Student: The target is a flavodoxin family protein from Oscillibacter: MGDYEIRQCQGCFACWFQPPGKCVHRDEMEFLLRAYLSADVMCFGSPVYSWNMTALLKNFVDRLVPLKSPRLVQEGGDFDMADAVRRPKRHVAVANCGFPGENNFSIIKAAFSCCEPCLEIYRNCGRLLKTREPSVRPAVERYLEAVRQAGFELASAGWVSGETRERLETPLMSTEEYVRFLGMG

The starting minibinder is: MTEKEKKEIYQILYIIILAFLLYLAMGGFDIKVVVFLGGDSPKIVEGNDELKEYVKEKLKELEQ

Co-folded model of the target and the binder:
Amino acid sequence: MGDYEIRQCQGCFACWFQPPGKCVHRDEMEFLLRAYLSADVMCFGSPVYSWNMTALLKNFVDRLVPLKSPRLVQEGGDFDMADAVRRPKRHVAVANCGFPGENNFSIIKAAFSCCEPCLEIYRNCGRLLKTREPSVRPAVERYLEAVRQAGFELASAGWVSGETRERLETPLMSTEEYVRFLGMG
Amino acid sequence: MTEKEKKEIYQILYIIILAFLLYLAMGGFDIKVVVFLGGDSPKIVEGNDELKEYVKEKLKELEQ
């Protein structure tokens, strides 16, 4: 599978009028849009870069504008543009960072909320996933098993159980323990 | 960030993504999963057999 290159959205909104549904950029985004629209489950994955998703993923998300229309709609107290086409029913968001604590995901979580993901996996202390330390490895394996179970539940039942979600959110170790593990304290 | 640190953070992301895909792929479900990773070009993984092969190959690469 080759690399895909796409141009940045220009904010011109020509894709709503000239002709509707097509960006002025004629690039590999046309193929990526077909792939996106074909998905039963659309999974976005990104490390946290400067508190948010990578520029490459943001560029893709920005280029989804042709899937909207110029019709303004209101849901609750917020405004949005109406969808021009049916989007995938399920989105999954995955992000990782190397730092301890949970505050590192606050901004990227808000960014992913635009697709209303049915499953969000945010893992701090990412180096632990590669460790061979016997005192840590069992917790890592329990976490990875919960991740595997989440995929199974989503595919089989269409949703992820509260028990599995709780296991996904369990810290691998305390912040203080992680600082000592790195030798940075 | 060094090139080594960039490689590591993406390896960790792949570990999580591949774990998510593993039981899904092995379970024989008729679903299409598309994965966009923000550090590489988007990847398309669809169908049960293609998904199984993708997961197998990536797990092998991570163990190198």
């Amino acid at each position: 599978m080759g690399d895909y290159e796409i141009r940045q959205c220009q904010g011109c909104f020509a894709c709503w009028f000239q002709p509707p549904g097509k960006c002025v950029h004629r690039d590999e985004m046309e193929f990526l849009l077909r792939a996106y629209l074909s998905a039963d489950v659309m999974c976005f994955g990104s490390p946290v870069y400067s508190w948010n998703m990578t520029a490459l993923l943001k560029n893709f998300v920005d280029r989804l504008v042709p899937l909207k229309s110029p019709r303004l709609v209101q849901e609750g107290g917020d405004f949005d543009m109406a969808d021009a086409v049916r989007r995938p029913k399920r989105h999954v968001a995955v992000a990782n960072c190397g730092f301890p604590g949970e505050n590192n995901f606050s901004i990227i979580k808000a960014a992913f909320s635009c697709c209303e993901p049915c499953l969000e996996i945010y893992r701090n202390c990412g180096r632990l996933l590669k460790t061979r330390e016997p005192s840590v490895r069992p917790a890592v394996e329990r976490y990875l098993e919960a991740v595997r179970q989440a995929g199974f539940e989503l595919a089989s039942a269409g949703w992820v159980s509260g028990e599995t979600r709780e296991r996904l959110e369990t810290p691998l170790m305390s912040t203080e323990e992680y600082v000592r593990f790195l030798g940075m304290g | 960030m060094t090139e080594k640190e960039k490689k590591e953070i993406y390896q960790i992301l792949y570990i999580i993504i591949l774990a998510f895909l593993l039981y899904l792929a092995m379970g024989g479900f008729d679903i299409k999963v598309v994965v966009f990773l923000g550090g590489d070009s988007p990847k398309i993984v669809e169908g049960n057999d293609e998904l199984k092969e993708y997961v197998k190959e990536k797990l092998k690469e991570l163990e190198q």

Tutor: All structures and binding effects here are computed, and only experiments could confirm them.

Student: What is expected of I12→N/F36→P/K43→F relative to the start?

Tutor: Likely greatly impaired, with no reliable placement on the target. Asparagine puts a polar group where I12 meets target L129, and proline lacks the backbone NH that helps F36 pair with the target's C43–G45 strand. Either could be responsible, and K43's salt bridge to target D3 is forfeited too. The start remains the incumbent.

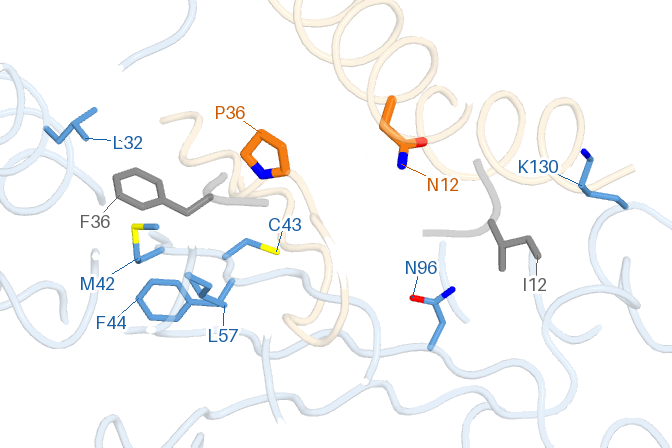
F36→P/I12→N laid onto the earlier pose near target C43, F44 and N96, with old side chains gray, new ones orange and target residues blue. These views use one predicted model apiece and draw its polar contacts as dashes; the text goes by what most predictions agree on, which may be fewer bonds.

Student: Say we make E8→Q/I15→V/K43→E. Gain, loss or no real change?

Tutor: No real change is predicted, so the incumbent stays. Valine still reaches target L144 from the binder's first helix. The salt bridges from E8 to target R127 and K43 to target D3 disappear, suggesting neither is essential.

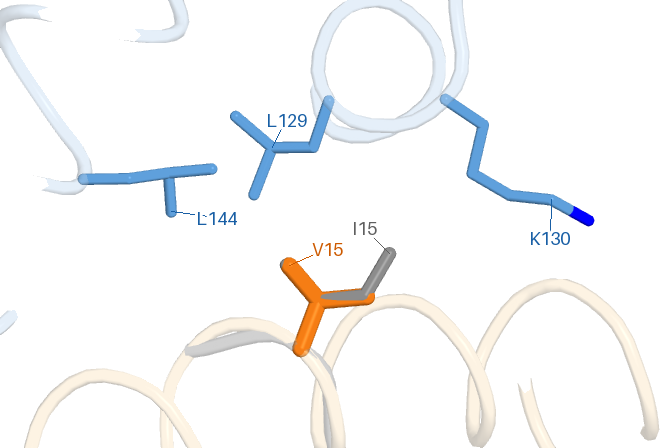
I15→V with target L129, K130 and L144.

Student: Does E8→D/A19→R/F29→W make a weaker binder?

Tutor: Yes, weaker by prediction. Where little A19 touches target V147, arginine pairs with target E141 but also approaches R137, which may repel it. D8 switches from target R127 to K130, while W29 keeps the same neighbors.

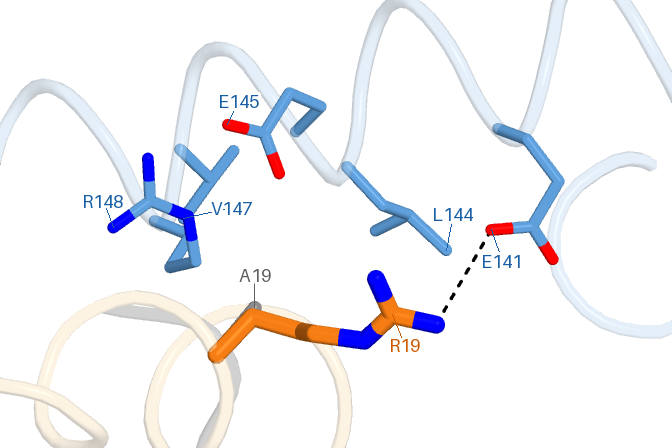
A19→R with target E141, L144 and V147.

Student: Is I9→L/F36→M/I44→T harmful or helpful?

Tutor: Roughly neutral in the model, and not kept. L9 still rests on target P47, and M36 preserves the strand pairing and hydrophobic contact with target F60. T44 lets go of target F31 and A35, so that patch may be dispensable.

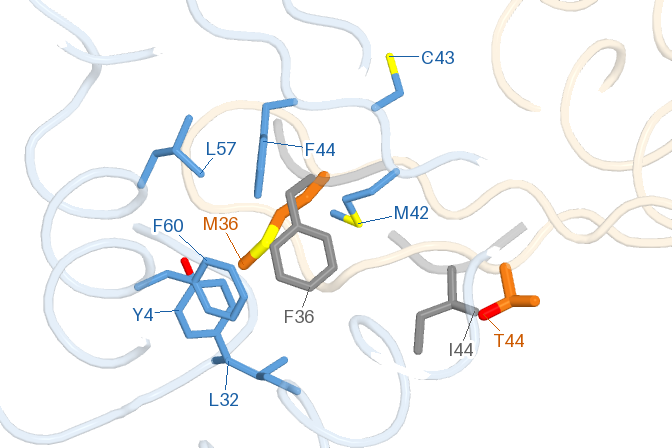
F36→M/I44→T with target M42, F44 and F60.

Student: How does I9→Q/S41→Q/V45→F affect affinity?

Tutor: Predicted affinity increases, making this variant the incumbent. Q9 gives up target P47 but adds a hydrogen bond to N96. In the binder's loop, Q41 bonds to the backbone of target Y4 instead of to D3. F45 has no lasting target contact. The new polar bonds may explain the gain, though neither is tested alone.

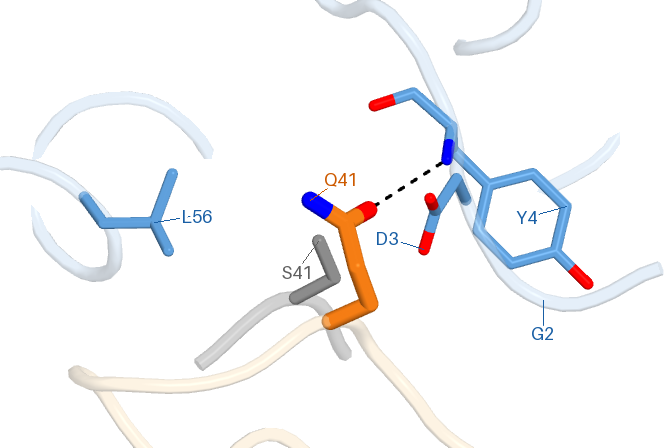
S41→Q with target D3 and Y4.

Student: Your verdict on E8→D/L13→F/G27→A: help, hindrance or neither?

Tutor: A predicted hindrance. The shorter D8 again trades target R127 for K130, and A27 settles against target F152 and A155. F13 adds target P47 to leucine's contacts, but I16 loses target V94 and V147, so the ring may be pushing the helix aside.

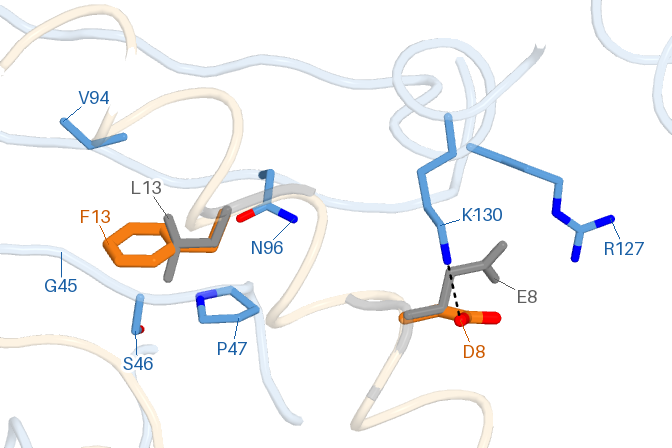
L13→F/E8→D with target G45, P47, R127 and K130.

Student: What is the expected outcome of I12→F/L37→R/G38→N?

Tutor: Likely severely impaired; no trustworthy complex emerges. I12 fits among target N96, G126, L129 and K130, where a ring may be too large. L37 and G38 lie against target G45, where a charge or added bulk could disrupt the strand's end.

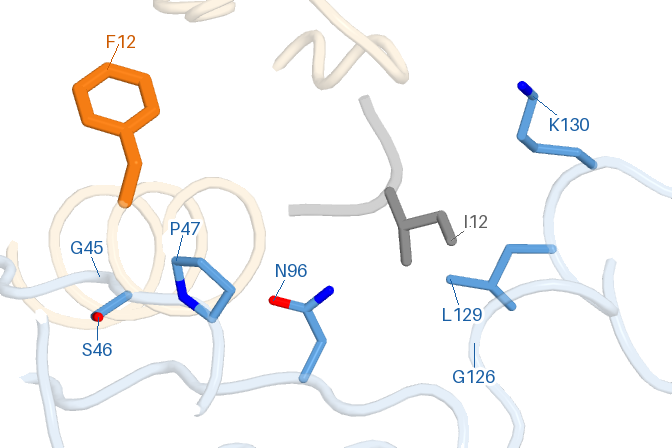
I12→F laid onto the earlier pose, with target N96, G126, L129 and K130.

Student: Suppose we try I16→L/V33→L/G39→L. Gain or loss?

Tutor: A predicted loss. L16 exchanges target V147 for Y143, and L33 stays on target V41. L39 reaches target P47 and Y49 while the binder's Y10 loses both, so it may be displacing a useful contact.

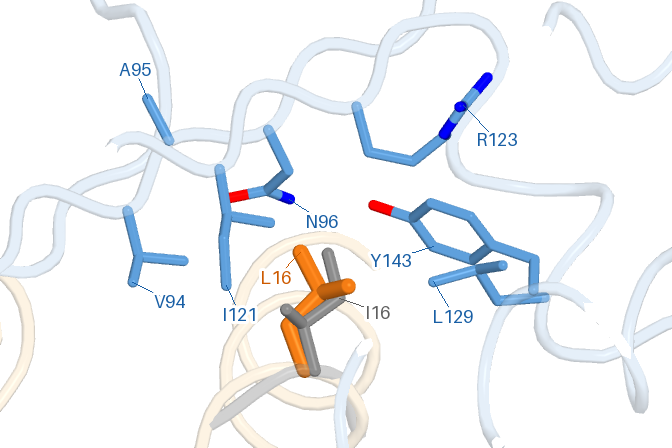
I16→L with target V94, R123, L129 and Y143.

Student: Would Q11→E/Y23→G/F36→A weaken binding?

Tutor: No, it is predicted to strengthen it, and this becomes the incumbent. E11 turns a hydrogen bond with target K130 into a salt bridge. G23 sheds tyrosine's packing on target R148 and F152 but makes a backbone hydrogen bond with F152. A36 loses target L56 and L57 yet retains F60 and the strand pairing. Smaller side chains may allow a closer fit, but the credit cannot be divided.

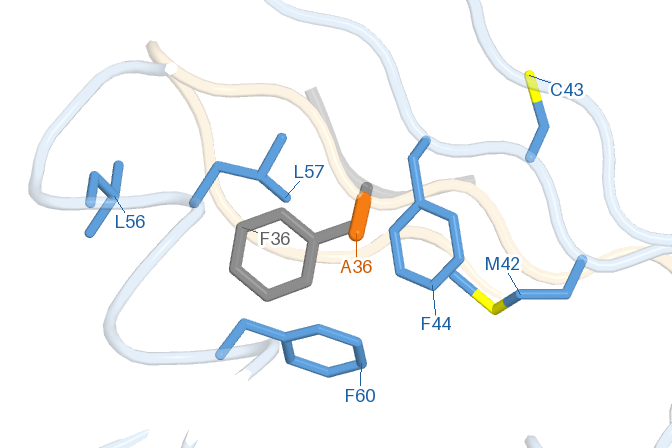
F36→A with target C43, L56, L57 and F60.

Student: Is I17→S/F20→W/L24→F helpful or harmful?

Tutor: Harmful, the model suggests. Serine only grazes target V94, which isoleucine packs against. W20 gains target I121 but loses L119 and L154, perhaps fitting that hydrophobic pocket less well. F24 keeps leucine's partners.

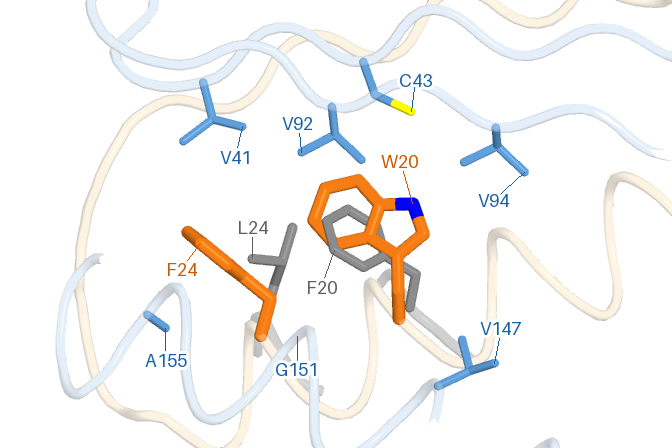
F20→W/L24→F with target V41, V92, G151 and A155.

Student: What does G28→V/K32→R/A36→I do to affinity?

Tutor: Computed affinity decreases. V28 gains packing on target A155, R32 on S38, and I36 on M42, F44 and L57, with the backbone bonds intact. The binder's V33 and P42 lose contact with target V41 and F60, respectively, but the contacts offer no clear explanation.

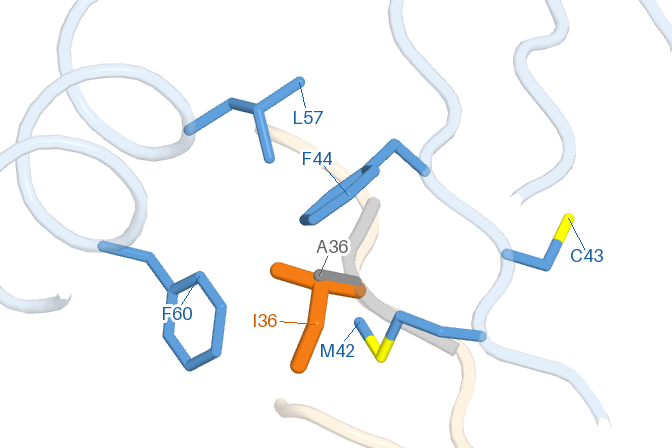
A36→I with target M42, F44, L57 and F60.

Student: How would you judge Q9→L/G23→L/L24→Q?

Tutor: A major predicted hindrance, and the binder shifts position. Q24 abandons leucine's hydrophobic site among target V41, G151, L154 and A155. L23 loses the backbone bond to target F152, and L9 the bonds to N96. An earlier variant tolerates L9, so I suspect the other two substitutions more.

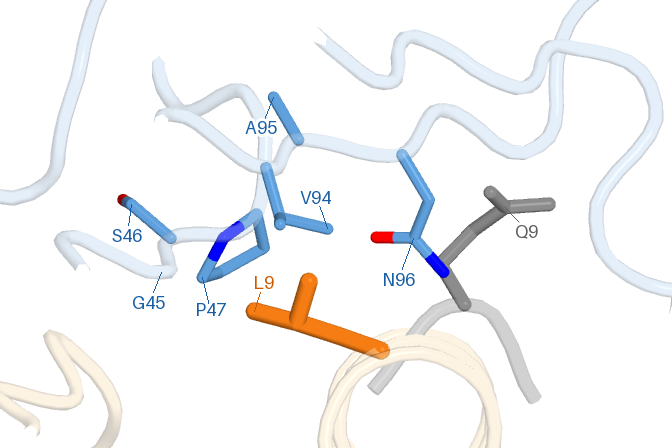
Q9→L with the old binder laid onto the new pose, near target S46, P47 and N96.

Student: How should E8→K/L37→I/P42→R compare with the incumbent?

Tutor: Likely much impaired. K8 loses the salt bridge to target R127 and might be repelled, since neutral glutamine is tolerated there. I37 only brushes target G45. R42 bonds to target Y4's backbone but surrenders proline's packing on I6 and L32.

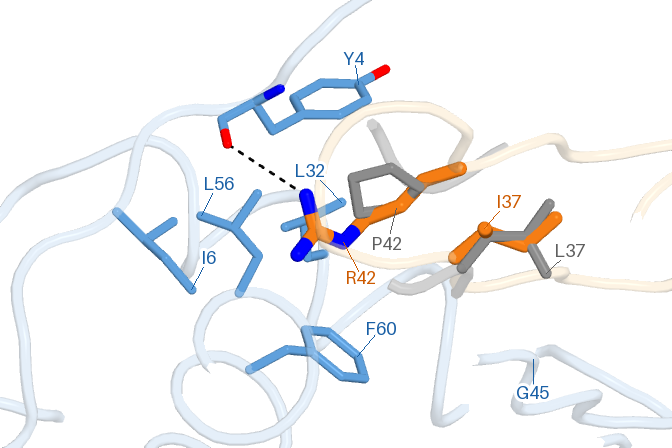
P42→R/L37→I with target Y4, I6, G45 and F60.

Student: Say we introduce I12→V/V35→L/A36→L. Any gain or loss?

Tutor: Essentially no predicted change, so the incumbent stands. V12 keeps all of isoleucine's partners, suggesting a compact aliphatic side chain suffices. L35 and L36 add packing on target C43, M42 and F44 without evident benefit.

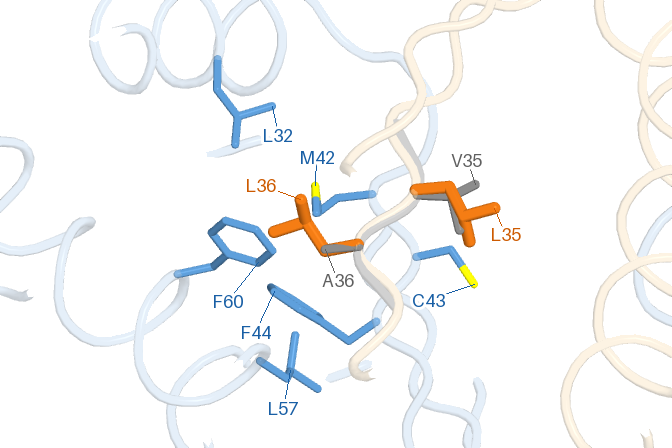
A36→L/V35→L with target M42, C43, F44 and F60.

Student: Is binding weaker with I17→L/A19→T/G38→M?

Tutor: Yes, according to the prediction. L17 leaves target V94, while T19 adds contact with target L144 and R148. M38 packs on target T54 but loses glycine's backbone bond to it, perhaps because this loop needs glycine's flexibility.

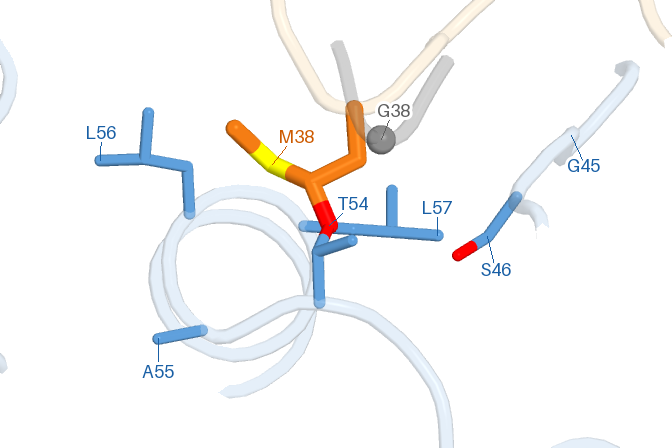
G38→M with target G45, S46 and T54.

Student: Does L13→H/A36→G/G38→F help or harm the complex?

Tutor: It is expected to harm it. H13 sets a polar ring against target G45, S46 and P47. G36 and F38 lose their backbone bonds to the target strand, as does K32. Glycine's poor strand propensity and the bulk at 38 could both loosen the pairing.

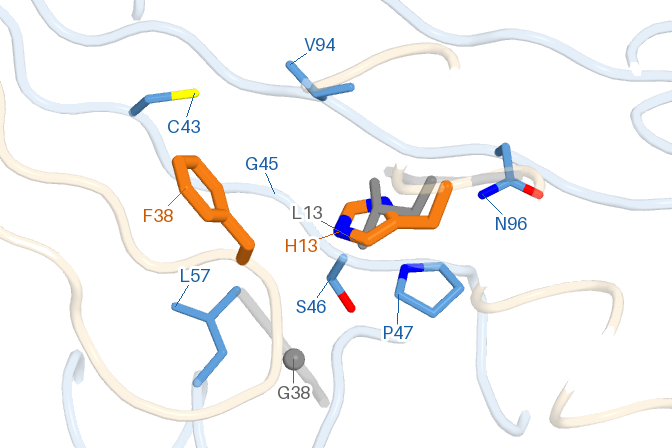
L13→H/G38→F with target C43, G45, S46 and P47.

Student: Evaluate the effect of Y10→R/L24→F/D40→P on affinity.

Tutor: Predicted affinity falls sharply. R10 loses tyrosine's packing on target P47 and Y49 and its hydrogen bond to Y49, a plausible cause. F24 again keeps leucine's neighbors. P40 gains target I6, L56 and F60, but may constrain the binder's loop.

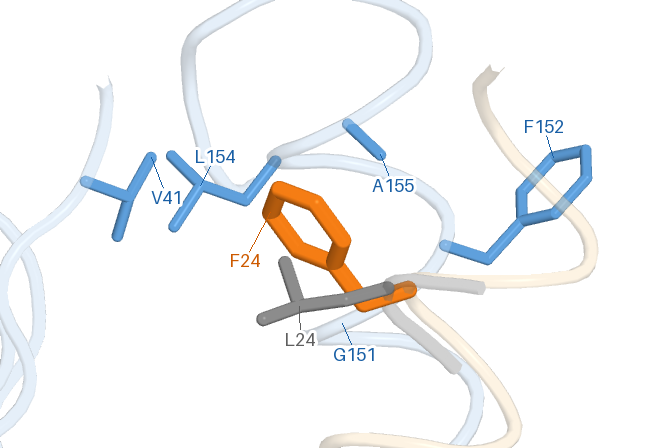
L24→F with target V41, G151, L154 and A155.

Student: Which design comes out best overall?

Tutor: The one carrying I9→Q/S41→Q/V45→F and Q11→E/Y23→G/F36→A, predicted to bind far better than the start, with a confidently modelled interface.

Its sequence is: MTEKEKKEQYEILYIIILAFLLGLAMGGFDIKVVVALGGDQPKIFEGNDELKEYVKEKLKELEQ

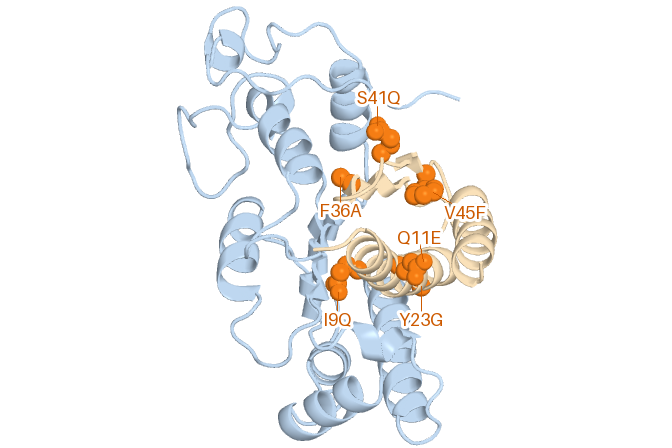
The whole final complex, with the target pale blue, the binder pale orange and side chains that differ from the start as orange spheres.

Student: What does this target want from a binder?

Tutor: The predictions favor a hydrophobic helix beside a strand that pairs with the target's backbone from D40 to G45. On the helix, they favor isoleucine or valine at 12, aliphatic L13, I16 and I17 around target G45 and V94, and F20 and L24 toward target G151 and L154. Small A19 and G23 face the target's helix. At the edges, the favored design has Q9 bonding to target N96, Y10 to Y49, and E11 pairing with K130.

On the strand, backbone bonding seems to matter more than side-chain size: position 36 accepts alanine, leucine, methionine or phenylalanine. Beyond it, the predictions favor keeping L37, G38 and P42, with Q41 reaching target Y4.

They disfavor variants with proline or glycine at 36, any tested replacement of G38, rings at 12 or 13, polar residues at 12, 17 or 24, or positive charges at 8, 10 or 19. Since substitutions always come in groups, each of these preferences is an inference.